# Substitutions in a minibinder against a Bacillota sterol-binding protein

The target is a sterol-binding protein from Bacillota.

Target sequence: MPDLNRIFAELHQKLEAAPDRWKETEISCQFDLSGEGGGTYHLVLAGGRADVGPGAPDAPKVTLSMAADAFERMLGGQLNPTAAFMSGQLKIQGDMGMAMKLQGLLQ

Starting binder sequence: MNLFNDDNSILYKVLRIISFALVIKMVYQIAKEGGKKYSFETLKKLAEKLSFSLFPFTEEEKKEVKKDIDKFLKFLLN

The two are predicted to dock like this:
């Protein structure tokens, strides 16, 4: 059974240890991790601050949905995200505004 | 430095997952809406630009990201 609280706490601690590298980064991600030991978690980088922990963010730009054990296997290098997406183990919901910005880069 | 090149670093692994998920979602949407307008090479360049603009990967990390992108595009377009 994965220990998600410890995983996300460690992530938060590592982000706080290197603030100069993240202060210009804007990310708002929700993790919907199902099954035993699962839960909803967030990672938000905004305004030079990192907010990581249990619960959903106010307005996620991307939502990743998968089983909690699949998430742990991805972190351990035992499940490739491409393979997970192709097999339906990883579901992705994203903000369409980002797609419009990317289309501009094709010019 | 050791934040991104710390072998098996949880931070790198999570950010790689997030970055790749965003790339998958956006490129998939562009390819579906554009039909056959965009070539493999065009989509590859877009995916790389997106990935590397979203997060300052090291050169070593970029090699792995490029492999992920190539694999995904081969799946999507074949």
């Amino acid at each position: 059974m994965p220990d998600l609280n410890r995983i996300f706490a460690e992530l938060h601690q590592k982000l706080e240890a290197a603030p100069d590298r993240w202060k210009e980064t804007e990310i708002s991600c929700q993790f919907d991790l199902s099954g035993e030991g699962g839960g909803t978690y967030h990672l938000v980088l905004a305004g030079g601050r990192a907010d990581v922990g249990p619960g959903a963010p106010d307005a996620p730009k991307v939502t990743l949905s998968m089983a909690a054990d699949a998430f742990e296997r991805m972190l351990g290098g035992q499940l490739n995200p491409t393979a997970a997406f192709m097999s339906g183990q990883l579901k992705i919901q994203g903000d369409m505004g980002m797609a419009m910005k990317l289309q501009g880069l094709l010019q | 430095m050791n934040l991104f090149n710390d072998d098996n670093s949880i931070l790198y692994k999570v950010l790689r997952i997030i970055s790749f998920a965003l790339v998958i979602k956006m490129v998939y949407q562009i390819a579906k809406e554009g039909g056959k307008k965009y070539s493999f090479e065009t989509l590859k360049k877009l995916a790389e630009k997106l990935s590397f603009s979203l997060f300052p990967f090291t050169e070593e990390e970029k090699k792995e990201v490029k492999k992920d992108i190539d694999k995904f595009l081969k799946f999507l377009l074949n």

All structures and effects described here are computed predictions, and none rests on a binding measurement.

## L3Y

Binder L3 lies in a loop near the N-terminus and has no steady contact with the target. With L3Y, computed binding is essentially unchanged. The tyrosine finds no lasting partner either, which probably explains why the added ring and hydroxyl matter so little. The starting sequence remains the working design.

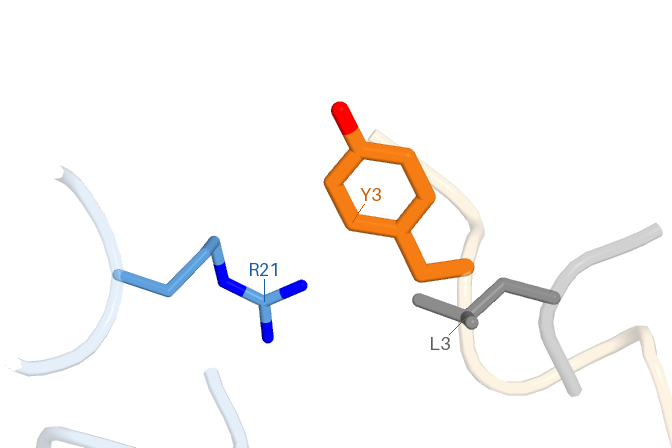
L3Y near target R21, with the old binder laid onto the new pose, the old side chain in gray, the new one in orange and the target residue in blue. Here and below, any dashes link polar atoms that lie close in one sampled model; the text follows the consensus of the predictions, so the two can differ.

## F75V

In the binder's third helix, F75 rests against target M86. The modelled interaction is about as strong after F75V as before. Valine still reaches M86, suggesting that a small nonpolar group can serve here. Nearby, binder Y28 gains a contact with target F85 while binder F72 loses its own. The substitution is not kept.

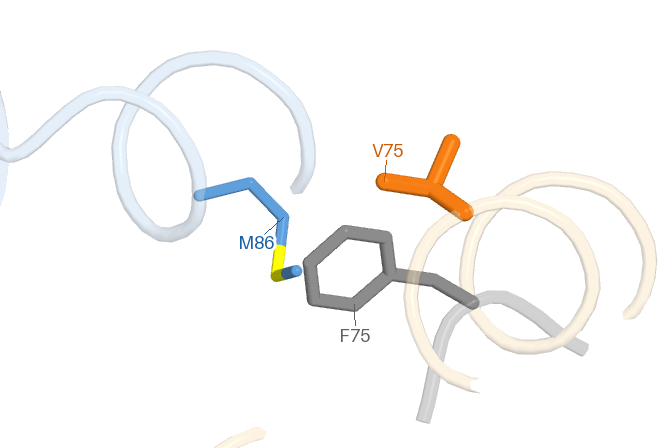
F75V beside target M86.

## I17V

Binder I17, in the first helix, touches target M74. I17V shortens the side chain by one carbon and leaves computed binding about level. Valine preserves the M74 contact, so the missing carbon appears to contribute little in this pose. The working design keeps isoleucine.

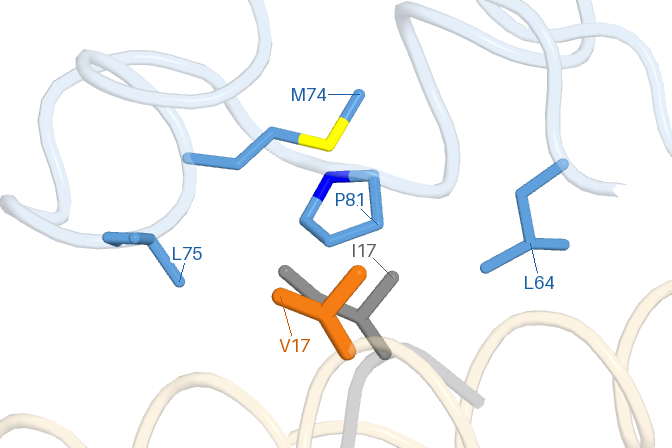
I17V with target L64, M74, L75 and P81.

## K25L

Further along the first helix, binder K25 lies against I92 and G94 on a target strand. K25L is predicted to stabilize the complex greatly.

Leucine retains both contacts and adds target V62 and Q93. The pose also shifts: binder L11 meets target R21, binder I17 meets P81 and binder F20 meets F85, although binder I18 leaves target F31. A likely explanation is that leucine covers the nonpolar surface of V62 and I92 without the cost of drawing a charged group out of water. This variant becomes the working design.

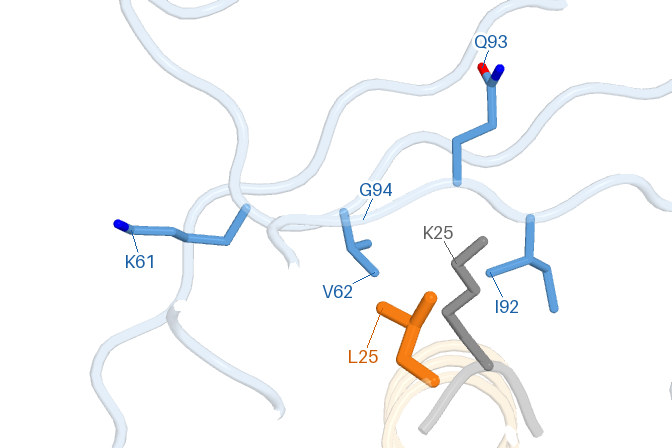
K25L with target K61, V62, I92, Q93 and G94.

## L15W

Binder L15, also in the first helix, contacts target R21. The modelled interface deteriorates with L15W. Tryptophan touches target L15, W22 and L45 instead, while binder F55 loses target W22 and binder L11 loses R21. The large ring seems to compete for a surface that F55 already covers, so its new contacts come at the expense of existing ones. Leucine stays.

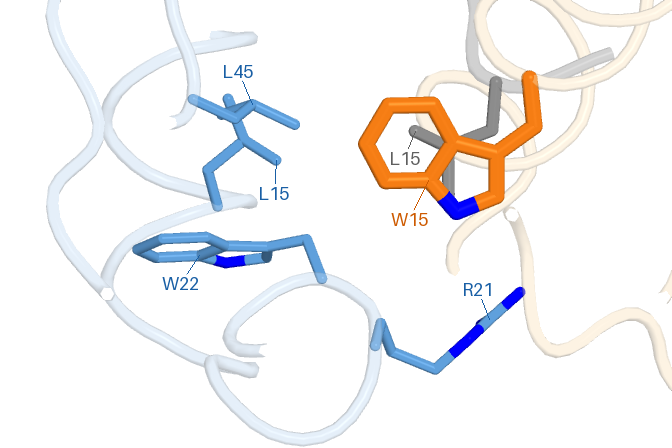
L15W with target L15, R21, W22 and L45.

## L54E

In the second helix, binder L54 makes a backbone hydrogen bond to target T25. Computed binding goes down when L54E is introduced. The hydrogen bond survives and glutamate adds a salt bridge with target K101, but the neighbouring binder F55 loses target W22, and binder I17 loses P81. The new ion pair may be too weak to repay the disturbed packing and the partial removal of water from the carboxylate. The variant is set aside.

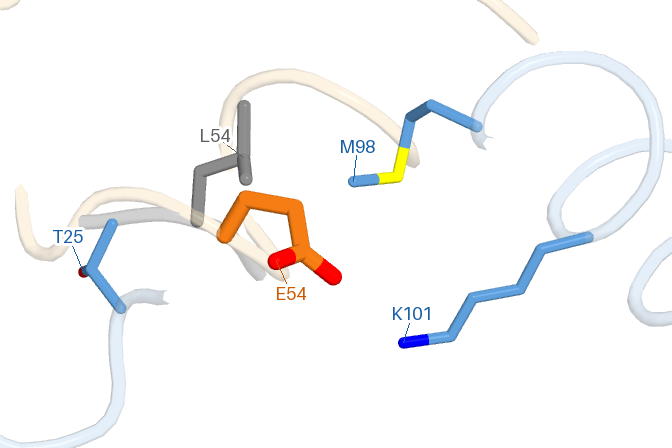
L54E with target T25, M98 and K101.

## E61R

Binder E61, in the third helix, forms a salt bridge with target R21. The charge reversal E61R makes the modelled interaction much weaker. Arginine has no steady target contact, and again binder L11 loses R21 and binder F55 loses target W22. Replacing attraction with repulsion plausibly unsettles R21 and the packing around it. The working design retains glutamate.

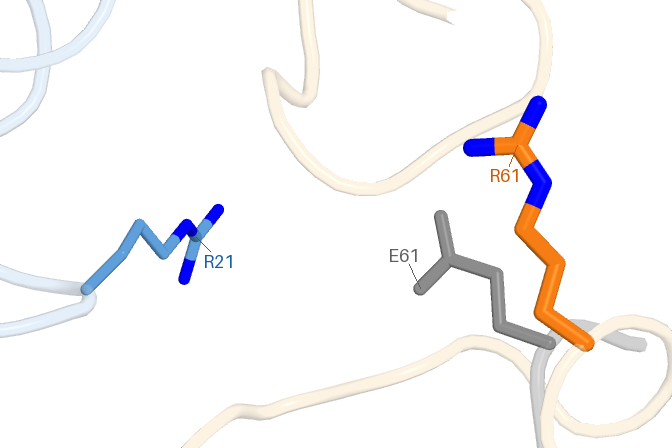
E61R and target R21.

## F20Y

From the first helix, binder F20 contacts P81, T82 and F85 on a target helix. F20Y adds only a hydroxyl, and it is predicted to destabilize the complex. The pose shifts, the ring keeps only P81, and binder L22 separates from target I27. The hydroxyl probably lacks room or a suitable hydrogen-bond partner where the unsubstituted ring sits. Phenylalanine is retained.

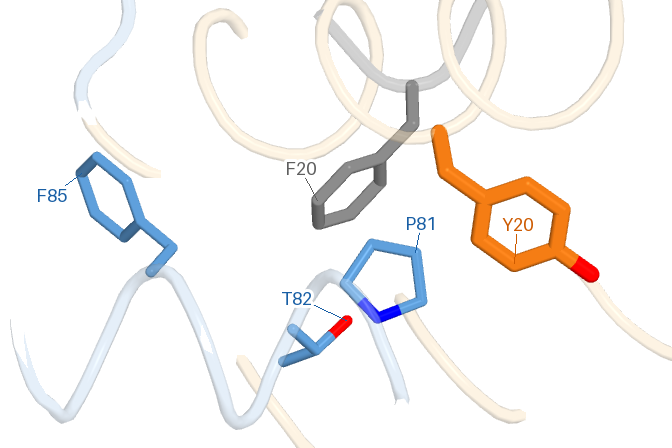
F20Y with target P81, T82 and F85.

## A21F

The methyl group of binder A21, in the first helix, touches target I92. With A21F, computed binding goes down sharply. The variant cannot be placed on the target with confidence, so no new contacts can be assigned. The simplest inference is that the helix lies too close to the target here to admit an aromatic ring. A21 stays in the working design.

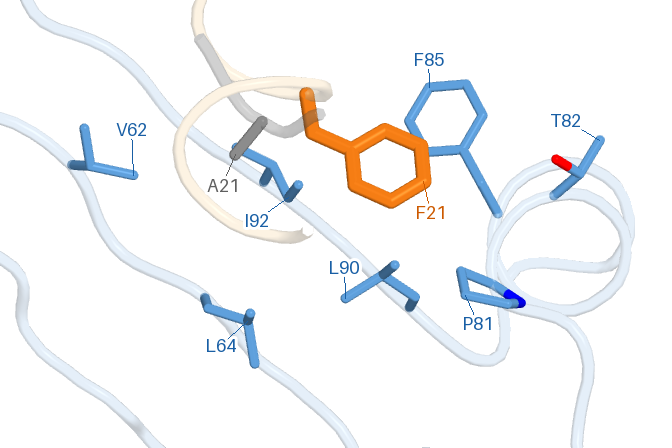
A21F with target V62, L64, P81, T82, F85, L90 and I92.

## I17L

In the working design, which carries K25L, binder I17 contacts target L64, M74 and P81. The modelled interface improves with I17L.

Leucine keeps L64 and M74 and exchanges P81 for target L90. Binder A21 also gains target L64, and binder L25 gains M96. Isoleucine and valine both branch next to the backbone, whereas leucine branches one carbon further out, which may fit this hydrophobic site better. Valine was tried only before K25L, so that comparison is indirect. I17L joins K25L in the working design.

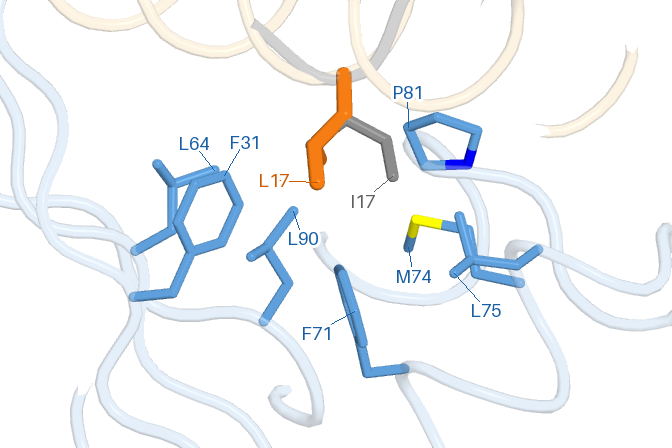
I17L with target F31, L64, F71, M74, L75, P81 and L90.

## L46N

Binder L46, in the second helix, now only grazes target Q103. L46N makes no appreciable difference to computed binding. Asparagine contacts target L106, and small rearrangements bring binder I30 to the same residue while binder L25 loses target M96. The position appears peripheral enough to accept a polar group. The substitution is not carried forward.

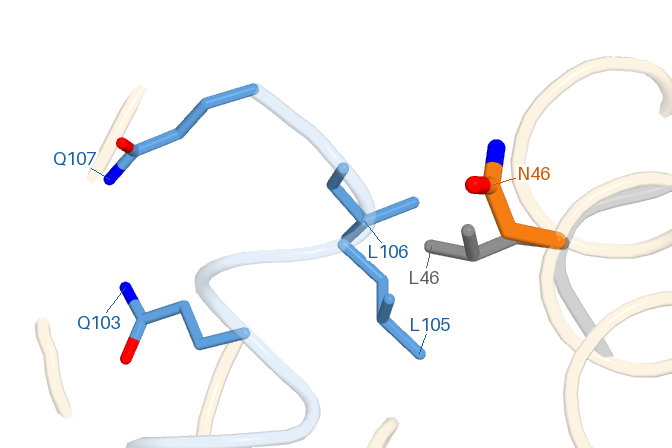
L46N with target Q103, L105, L106 and Q107.

## M26K

Binder M26 extends from the first helix to target Q103. After M26K, the modelled interaction gets weaker. Lysine only brushes target A99, Q103 and L106, and the contacts of binder A21 with target L64 and binder L25 with M96 disappear. Its charge may favor water over this partly nonpolar helical surface, loosening the adjacent packing. Methionine remains.

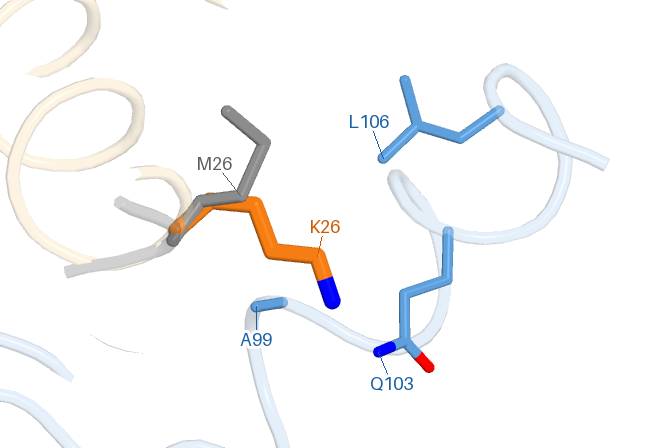
M26K with target A99, Q103 and L106.

## F55W

Binder F55 sits in the loop after the second helix, against target W22, T25 and L45. A large destabilization of the complex is predicted for F55W. Tryptophan holds on to L45 alone, while binder I18 loses target L43 and binder A21 loses L64. The site seems sized for a single ring, and the larger indole probably disturbs the seating of the first helix as well. The variant is dropped.

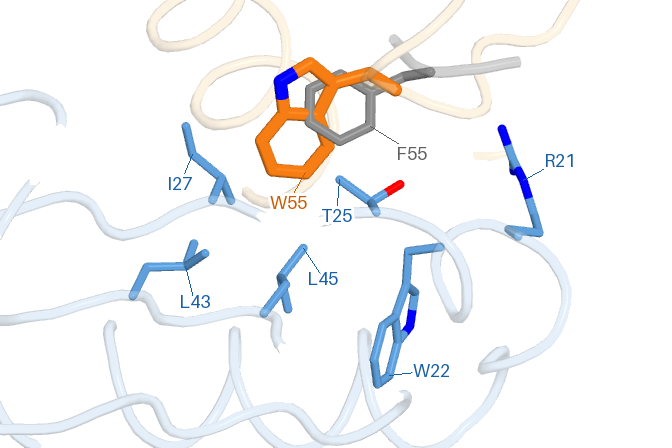
F55W with target R21, W22, T25, I27, L43 and L45.

## K13Q

In the first helix, binder K13 lies against target L75. The modelled interface holds roughly steady with K13Q. Glutamine makes the same contact, suggesting that the carbon portion of the side chain matters more here than its charge. The working design is unchanged.

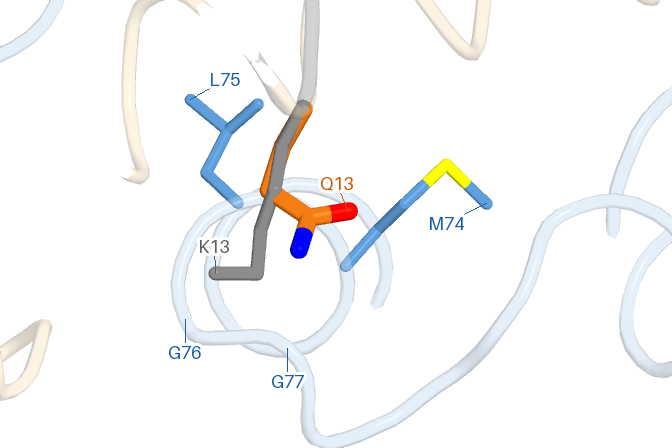
K13Q with target M74, L75, G76 and G77.

## I10F

Near the start of the first helix, binder I10 touches target E10. Computed binding stays about the same with I10F. Phenylalanine spreads across target I7, E10, L11, K14 and L75, and the contacts do not explain why this broader coverage brings no gain. Isoleucine is kept.

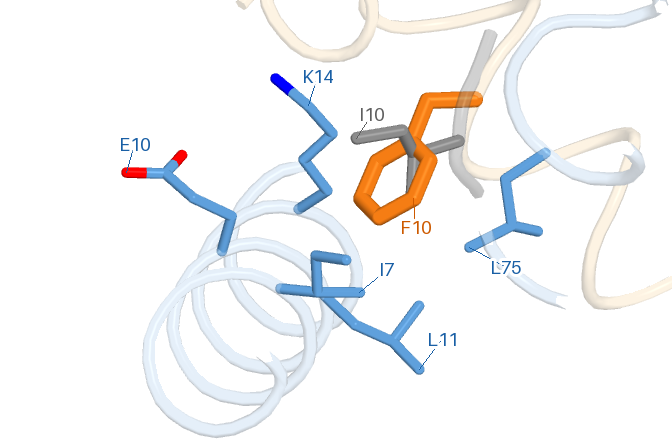
I10F with target I7, E10, L11, K14 and L75.

## L25Q

Binder L25 now contacts target V62, I92, G94 and M96. L25Q makes the modelled interface deteriorate severely. Glutamine stays against G94 and forms a hydrogen bond to its backbone, but gives up V62, I92 and M96, while binder L17 loses target L90. Both lysine and glutamine fare much worse than leucine at this position, which points to a need for nonpolar packing that a hydrogen bond does not replace. The working design keeps L25.

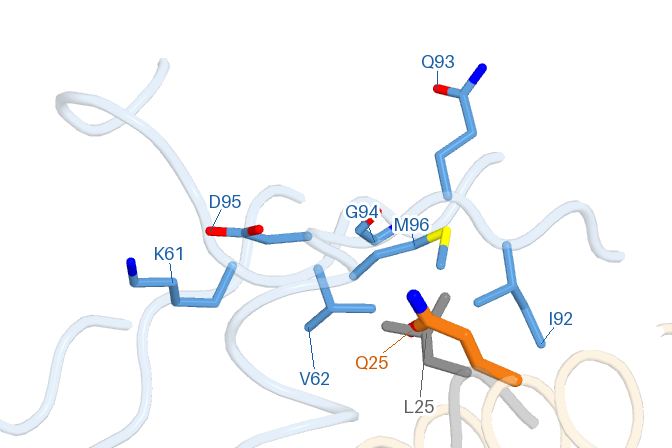
L25Q with target K61, V62, I92, Q93, G94, D95 and M96.

## L11I

Binder L11, in the first helix, contacts target K14, L15 and R21. The isomeric substitution L11I sends computed binding down. Isoleucine touches the same residues, although binder A21 loses target L64. Branching next to the backbone may suit the helix less well, but the contacts offer no clear explanation. The substitution is not adopted.

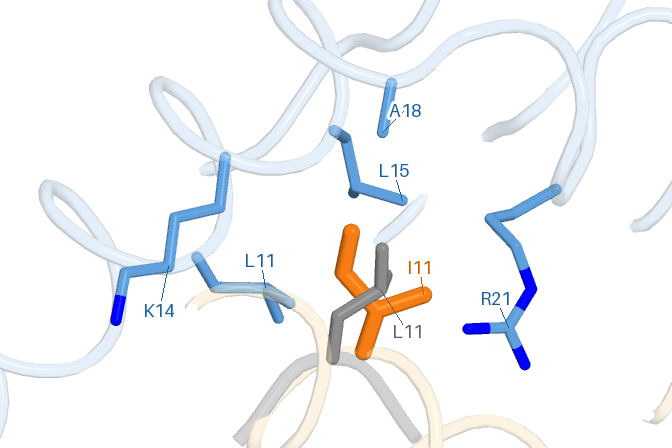
L11I with target L11, K14, L15, A18 and R21.

## The final design

The best design carries K25L and I17L. Its computed binding is far stronger than that of the starting binder, and its interface is predicted with confidence.

Final binder sequence: MNLFNDDNSILYKVLRLISFALVILMVYQIAKEGGKKYSFETLKKLAEKLSFSLFPFTEEEKKEVKKDIDKFLKFLLN

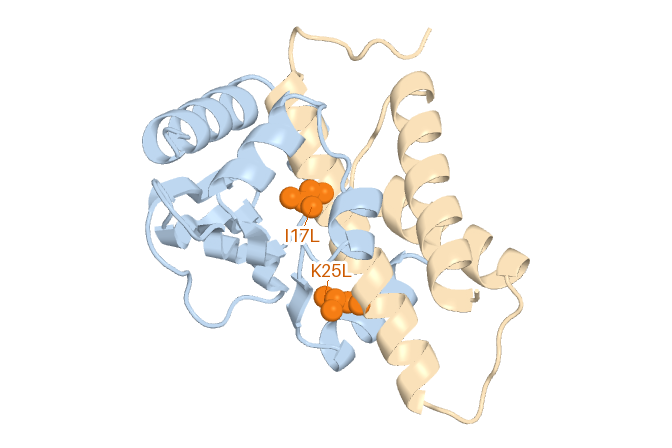
The final complex, with the target in pale blue, the binder in pale orange and the side chains that differ from the start as orange spheres.

## What the predictions favor against this target

The predictions favor a closely fitted, largely nonpolar face on the binder's first helix. Leucine suits binder position 25, over target V62, I92 and M96, and position 17, against target L64, M74 and L90. Between them, position 21 appears to need a small side chain such as alanine. Phenylalanine is preferred to tyrosine at position 20, facing target P81, T82 and F85, and methionine to lysine at position 26, beside target Q103.

Around target R21 and W22, the modelled interface favors leucine at binder positions 11 and 15, phenylalanine at 55 and glutamate at 61, the last pairing with R21. Binder positions 3, 10, 13, 46 and 75 tolerate the substitutions tried, without predicted benefit.

The changes to avoid are larger rings at binder positions 15, 21 and 55, polar or charged groups at 25, lysine at 26, isoleucine at 11, glutamate at 54 and a positive charge at 61. In these predictions, a new hydrogen bond or salt bridge does not make up for lost nonpolar packing.